# Mutating a nanobody against serine O-acetyltransferase

The target was serine O-acetyltransferase from Bacteroides thetaiotaomicron.

Target sequence: MKALRMFQSDYNRWYSGEINEEKLNMTPQFQAVLLYCIANNVCKIGADSFSLLGRHIGQIEIYYSTDIGPGFKINHGVGSVIGARAKIGSNFTIHQNCTIGDRKGGRPTIGDNVVMYAGLMVLGKISVDRVVLWEPIVLF

Starting nanobody, numbered sequentially like the target: DVQLVESGGGLVQPGGSLRLSCAASESISKNALLAWYRQGPGEQRELVAVILSPSLINYADSVKGRFTISRDNAKNMVYLLMSNLRPEDTAVYYCNRNLLEPWGQGTQVTVSS

Predicted complex (target, then binder):
């Protein structure tokens, strides 16, 4: 089942081996990723209602049709938004209060092994093609 | 390994009702996502309903208002009450926990005149 293979690859960003059910049951962000994987693999009509349940559980908004590569990892994730039309590569990590979204009709393209630290925004027609490890300390 | 056994399917006329049951061989965590899926002839398995708690439930649009999922953690049971059944609801219905193996054999629901 494709949804299970997707989720297994994401889970393996935290833990090796098969999915441990106790860890899944105790981790809201895992449940949010699971529901995204399910919604991404169902018929387009009605898929958004299952991803909305994941938003309530994990407090992270992931548009169900967003193209996210294998090994998707959420660190806390609360208040983050992953909008539609973005394209995201493998081993992507997102922290809390991040935004990936449109600006002036443009949409982001995010490559492999990217980490978005807390509070970062990637908006509009922009490409992030390499590993960028930004520390959460922001200087103005 | 937790085994899931579906039951309660059958032949029913359009507009009829059925109550599906799913029995687990072991205790189910109150925090586990429990779901019903269905698979029609030549179709992929599709998610029908999901429940975490009485306040955290969702349904596929095609069944909203007609189907009700519930869970009884004390009895290790999951239910799907289906009403106002239509021919397009004809499928094998599966219950599942967190998308994990194993899947049960399912229970056949056939809606036909």
């Amino acid at each position: 089942m494709k949804a299970l293979r997707m989720f297994q690859s994401d889970y393996n960003r935290w833990y090796s081996g098969e999915i441990n059910e106790e860890k899944l049951n105790m981790t809201p962000q895992f449940q949010a990723v699971l529901l995204y994987c399910i919604a991404n693999n169902v018929c387009k009509i009605g898929a958004d209602s299952f991803s909305l349940l994941g938003r309530h559980i994990g407090q992270i908004e992931i548009y169900y049709s967003t193209d996210i590569g294998p090994g998707f990892k959420i660190n806390h994730g609360v208040g983050s938004v992953i909008g539609a039309r973005a394209k995201i590569g493998s081993n992507f990590t997102i922290h809390q209060n991040c935004t990936i979204g449109d600006r002036k009709g443009g949409r982001p393209t995010i490559g492999d092994n990217v980490v978005m630290y807390a509070g970062l925004m990637v908006l509009g027609k922009i490409s992030v093609d390499r590993v960028v490890l930004w520390e959460p300390i922001v200087l103005f | 390994d937790v085994q899931l056994v579906e039951s309660g399917g059958g032949l029913v006329q359009p507009g009829g009702s059925l109550r599906l049951s799913c029995a687990a061989s072991e205790s189910i965590s109150k925090n586990a996502l429990l779901a019903w899926y269905r698979q029609g002839p030549g179709e992929q398995r599709e998610l029908v309903a999901v429940i975490l708690s009485p306040s955290l439930i969702n349904y596929a649009d095609s069944v909203k208002g007609r189907f009700t999922i519930s869970r009884d953690n004390a009895k290790n049971m999951v239910y799907l009450l289906m009403s106002n059944l239509r021919p397009e609801d004809t499928a094998v219905y599966y219950c599942n926990r967190n998308l994990l193996e194993p899947w049960g054999q399912g229970t056949q629901v056939t809606v036909s005149s």

The structures and binding effects below were computed rather than measured, so they may be mistaken.

## CDR2 at the target's Ser49 and Phe50

Round 1 changed the binder's Asn58 to His and Tyr59 to Ile, which was predicted to weaken binding relative to the parent sequence, the best design so far. Asn58 had hydrogen-bonded to the backbone of target Ser49 and rested against Phe50 and Leu53, while Tyr59's backbone also bonded to Ser49. The variant had no reliable pose. Histidine may have been too bulky, but neither mutation could be blamed alone.

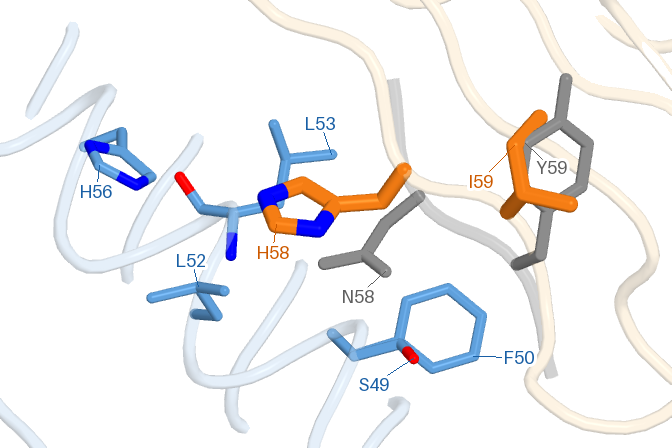
Binder Asn58 to His and Tyr59 to Ile near target Ser49, Phe50 and Leu53, with old side chains gray, new ones orange and target residues blue. Each close-up shows one of several predicted models, with close polar atoms joined by dashes; the text goes by what most predictions agree on, which may be fewer bonds.

## CDR1 at the target's Asn25

In round 2, the Asn31 to Leu variant performed far worse than the parent sequence in the predictions. Asn31 had lain against target Asn25 and made a backbone hydrogen bond to Gln31. Leucine gave no dependable pose, perhaps because a hydrophobic side chain suited these polar neighbors poorly.

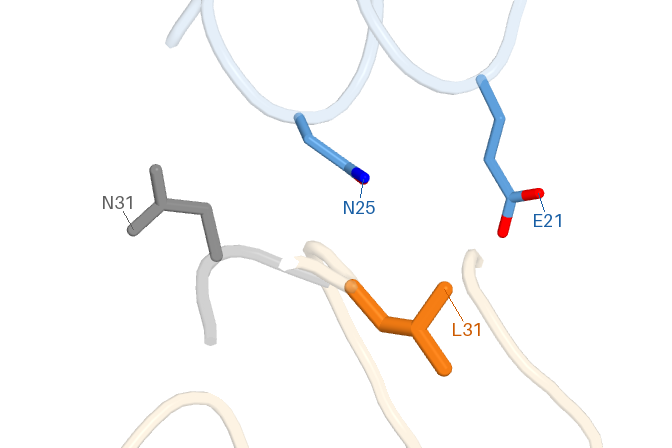
Binder Asn31 to Leu, overlaid on the parent's pose, with target Glu21 and Asn25.

With Ser29 to Asn in place for round 3, the modelled binder appeared to match the parent sequence, which was kept. Serine had only grazed target Asn25, and the longer asparagine settled against it. That extra contact apparently counted for little.

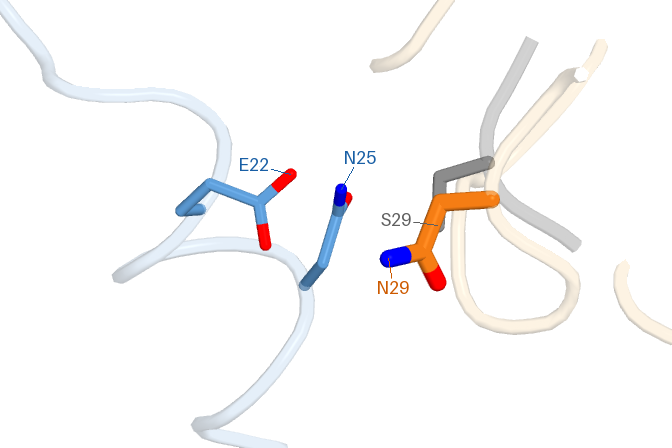
Binder Ser29 to Asn beside target Glu22 and Asn25.

After Ala32 to Ser in round 4, the binder was expected to bind more loosely. Alanine had hardly reached target Asn25, whereas serine hydrogen-bonded to it, so the contacts did not explain the loss. A hydroxyl gives up bonds to water on binding, and a new hydrogen bond need not be a net gain.

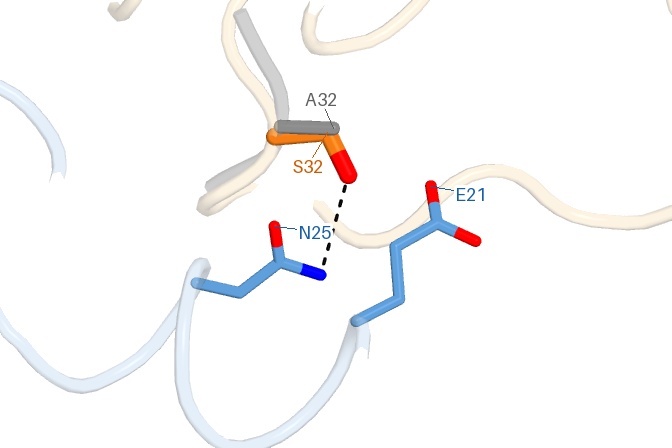
Binder Ala32 to Ser beside target Glu21 and Asn25.

## CDR3 and the target's hydrophobic helices

Round 5 combined Leu56 to Asp in CDR2 with Arg97 to Val in CDR3, making the binder far inferior to the parent sequence in predicted binding. Leu56 had leaned on target Leu53, and Arg97 had formed a salt bridge with target Glu21. No trustworthy pose emerged. Either a carboxylate beside a leucine or the loss of the charge pair could have been responsible.

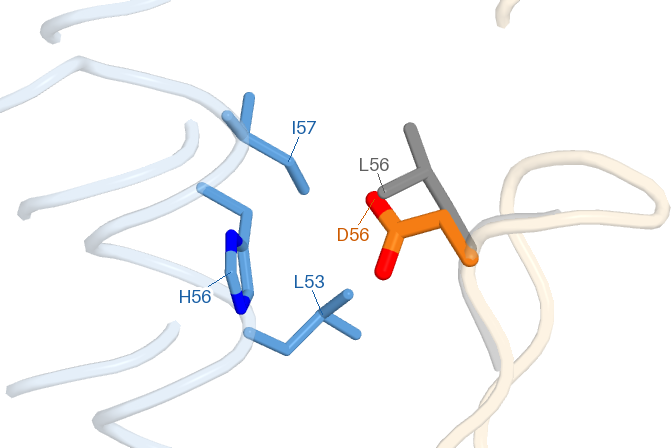
Binder Leu56 to Asp, overlaid on the parent's pose, with target Leu53, His56 and Ile57.

For Asn98 to Asp in round 6, the computed verdict was unfavorable. Asn98 had touched target Leu24 and hydrogen-bonded to Asn25, and the variant could not be placed with confidence. Aspartate has nearly the same shape, so the likely problems were losing the amide's hydrogen-bond donor and adding a negative charge near target Glu21.

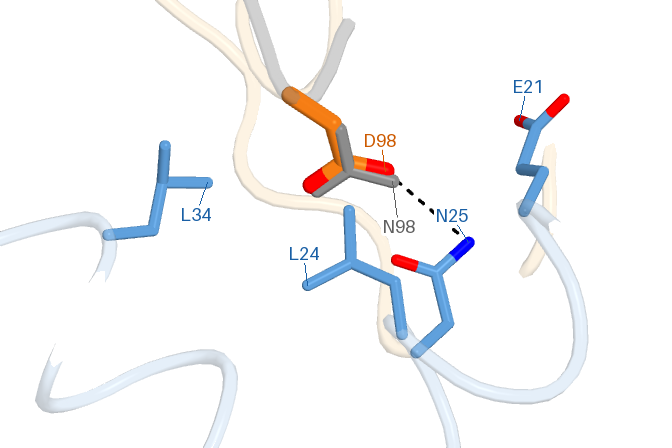
Binder Asn98 to Asp among target Glu21, Leu24, Asn25 and Leu34.

Round 7 changed Leu33 to Lys in CDR1, which was predicted to make binding much worse. Leu33 had contacted target Gln31, close to Leu34 and Leu35. Lysine left the pose uncertain, probably because a charge is costly to bury among leucines.

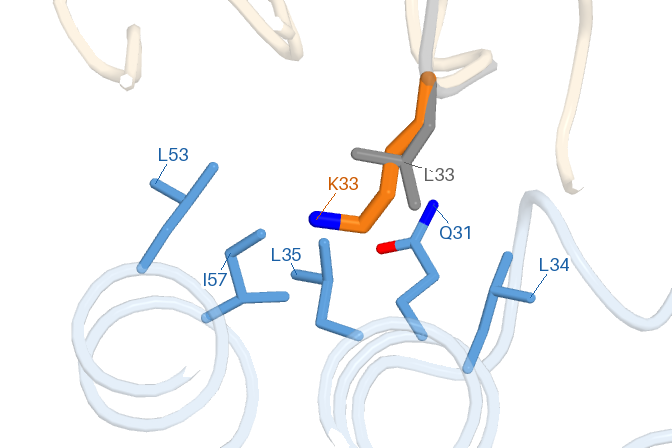
Binder Leu33 to Lys, overlaid on the parent's pose, with target Gln31, Leu34 and Leu35.

In round 8, the variant carrying Arg97 to His and Asn98 to Leu performed far below the parent sequence in the model, and had no convincing pose. Histidine is shorter than arginine and mostly neutral, making it a poor salt-bridge partner for target Glu21. Leucine's side chain cannot hydrogen-bond to target Asn25. Both losses plausibly mattered, but their shares were unknown.

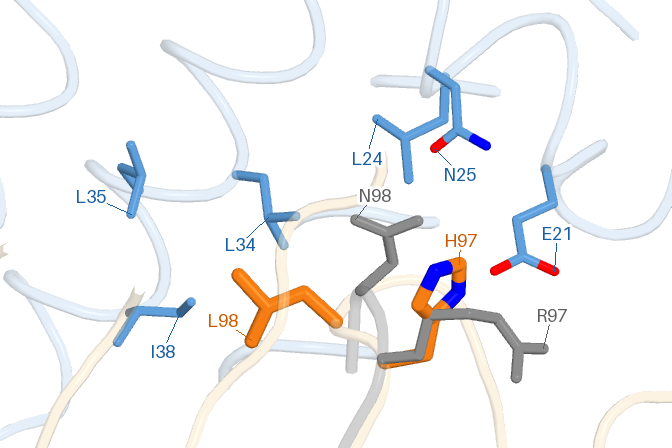
Binder Arg97 to His and Asn98 to Leu, overlaid on the parent's pose, with target Glu21, Leu24 and Asn25.

## CDR2 and the neighboring framework

With Leu52 to Ile in place for round 9, the binder appeared to outbind the parent sequence by a wide predicted margin, and it became the new parent. Both side chains rested on target Ile57, so the differences lay elsewhere. Framework Tyr37 gained contact with target Ile38 and Val42, and binder Leu47 formed a backbone-to-backbone hydrogen bond with Val42. Binder Asp61 no longer sat near the like-charged target Asp48, while binder Leu33 left target Gln31. Isoleucine branches closer to the backbone, which may have seated the whole nanobody a little differently.

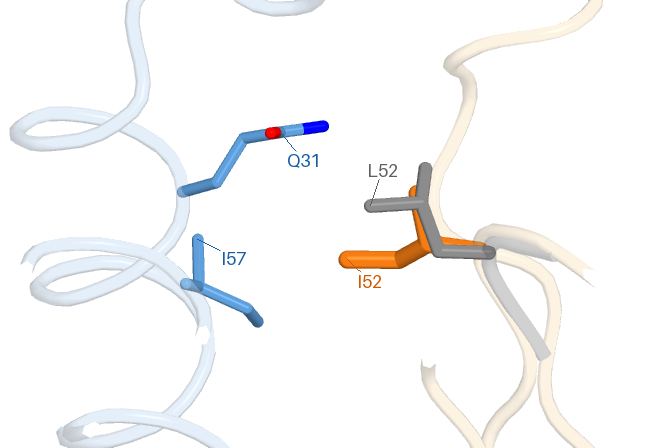
Binder Leu52 to Ile beside target Gln31 and Ile57.

After Tyr59 to Ile, tried alone in round 10, the binder was expected to bind less tightly than its new parent. Tyrosine had only brushed target Ser49 and Phe50, and isoleucine brushed just Ser49. However, framework Glu43 and Glu46 lost their salt bridges to target Lys44, suggesting an indirect effect on how the framework sat.

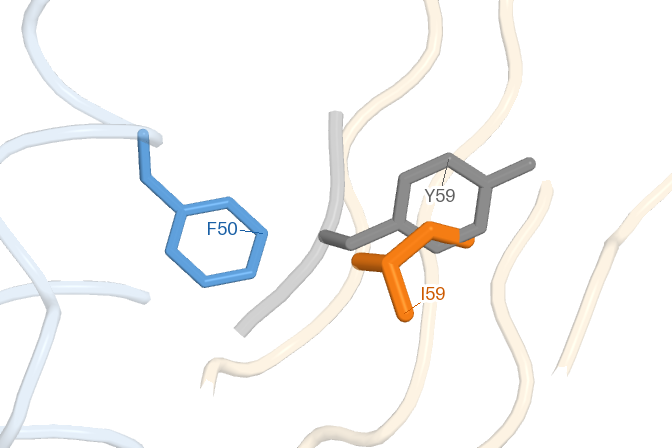
Binder Tyr59 to Ile near target Phe50.

Round 11 paired Ile52 to Asn with Tyr59 to Phe, leaving the binder far inferior to the parent sequence in predicted affinity. Asn52 only skimmed target Gln31 and Ile57, while Phe59 kept tyrosine's faint contacts. Binder Tyr37 came away from target Ile38 and Val42, and binder Leu33 moved from target Leu34 back to Gln31. This partial reversal of round 9 pointed toward the polar residue at 52, although it was not tested alone.

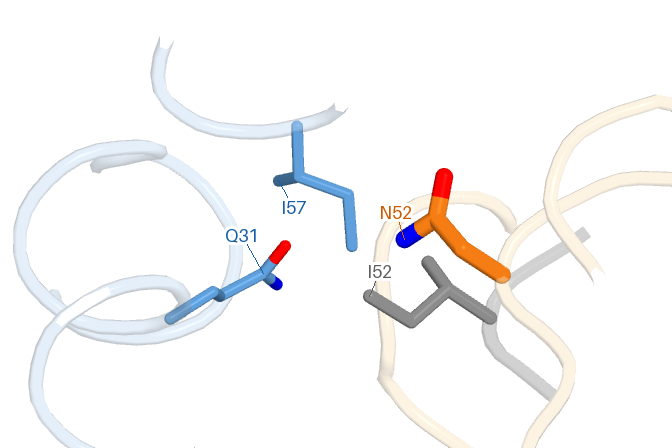
Binder Ile52 to Asn beside target Gln31 and Ile57.

## CDR1 at the target's Leu34

The predicted verdict on Leu33 to Ile in round 12 was unfavorable. Leucine had sat on target Leu34, and isoleucine reached Gln31 and Leu35 as well. Yet binder Tyr37 lost target Ile38, and binder Glu46 lost its salt bridge to target Lys44. Better local packing seemed to come at the framework's expense, so shape probably mattered here as well as hydrophobicity.

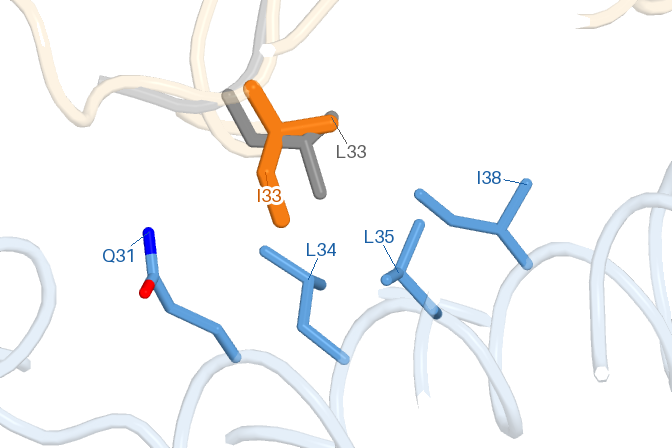
Binder Leu33 to Ile among target Gln31, Leu34, Leu35 and Ile38.

## CDR2 along the target's Ser49 to Ile57 helix

Round 13 changed Asn58 to Leu, which was predicted to weaken binding greatly. Asparagine had bonded to the backbone of target Ser49 and touched Phe50 and Leu53. Leucine might have suited those hydrophobic neighbors, but it produced no credible pose. It may have needed more room than the site offered.

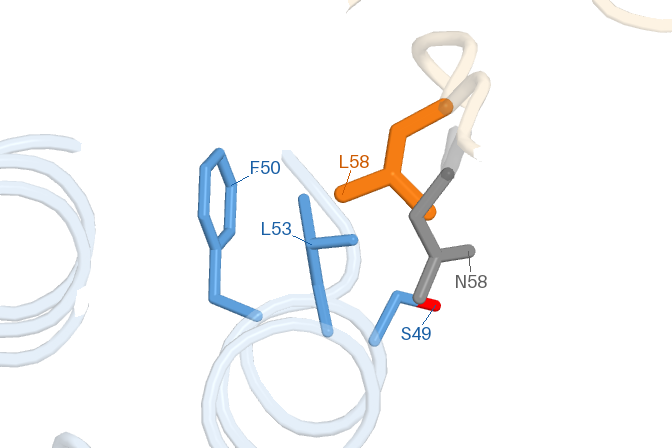
Binder Asn58 to Leu beside target Ser49, Phe50 and Leu53.

In round 14, the Asn58 to Ala variant performed better than the parent sequence in the predictions and replaced it. Alanine gave up the hydrogen bond but nestled against target Ser49, Phe50 and Leu53, and binder Asp61 gained a backbone-to-backbone hydrogen bond with target Gly46. The side-chain bond was evidently dispensable. Together with the leucine and histidine variants, this suggested that a small residue let the two surfaces fit more closely.

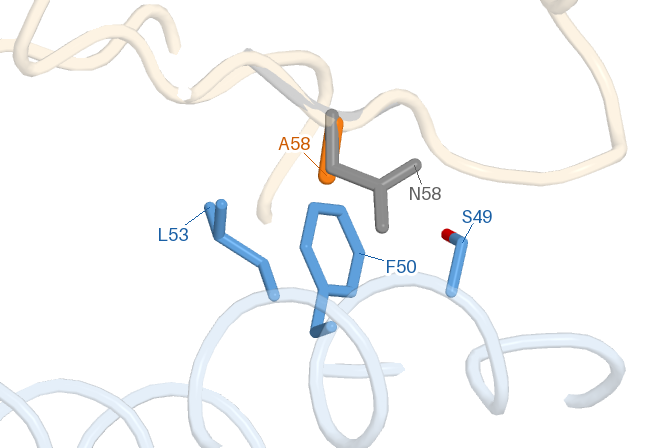
Binder Asn58 to Ala beside target Ser49, Phe50 and Leu53.

With Ser29 to Phe in CDR1 and Leu56 to Lys in place for round 15, the modelled binder appeared to outbind the parent sequence, and both were carried forward. Ser29, which by then hydrogen-bonded to target Asn25, gave way to a ring lying against that residue. Position 56 traded contact with target Leu53 and Ile57 for His56. A ring offers a broad surface, and lysine can pack with its stem while its charge stays in water, but neither mutation could be credited separately.

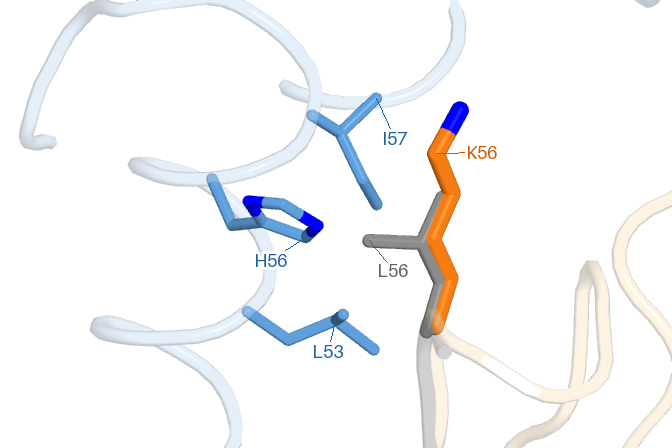
Binder Leu56 to Lys near target Leu53, His56 and Ile57.

After Val50 to Tyr and Leu100 to Asn in round 16, the binder was expected to bind far more loosely, and no reliable pose was found. Val50 had fitted among target Leu35, Phe50 and Leu53, where tyrosine was probably too large. Leu100 in CDR3 had lain against target Glu21, so losing that packing may also have contributed.

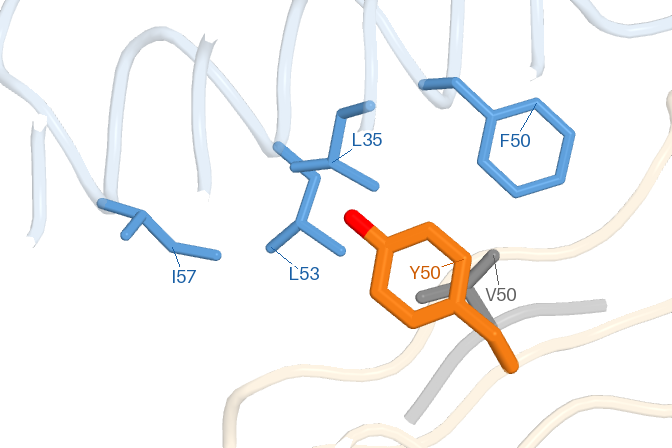
Binder Val50 to Tyr, with target Leu35, Phe50, Leu53 and Ile57.

## The whole interface

The best design came from round 15 and carried Ser29 to Phe, Leu52 to Ile, Leu56 to Lys and Asn58 to Ala. It had a confidently modelled interface and was predicted to bind far better than the starting nanobody.

Final sequence: DVQLVESGGGLVQPGGSLRLSCAASESIFKNALLAWYRQGPGEQRELVAVIISPSKIAYADSVKGRFTISRDNAKNMVYLLMSNLRPEDTAVYYCNRNLLEPWGQGTQVTVSS

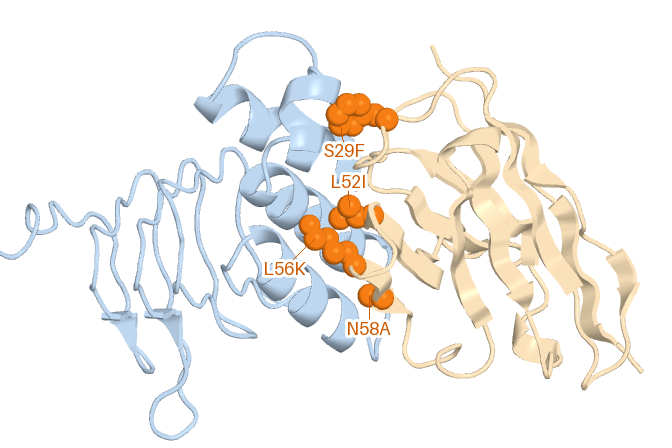
The final complex, with the target pale blue, the binder pale orange and side chains that differ from the start as orange spheres.

The predictions favored closely fitting hydrophobic residues over the target's helices: binder Ile52 on target Ile57, Ala58 and Val50 against target Phe50 and Leu53, and Leu33 on target Leu34 and Leu35. Binder Tyr37, Leu47 and Leu99 covered target Ile38 and its neighbors, though they were never mutated.

Around the polar part of the site, the predictions favored keeping binder Asn31 and Asn98 at target Asn25, along with Ala32 and Tyr59. Binder Arg97 paired with target Glu21, but was only ever replaced alongside another mutation. Phe29 and Lys56 were supported as a pair.

The choices to avoid, on these predictions, were bulk at binder position 58 and probably 50, lysine or isoleucine at 33, leucine at 31, an acid at 98 and probably a polar residue at 52. An extra local contact was a poor guide on its own, and the favored designs also kept the framework seated against target Ile38, Val42 and Lys44.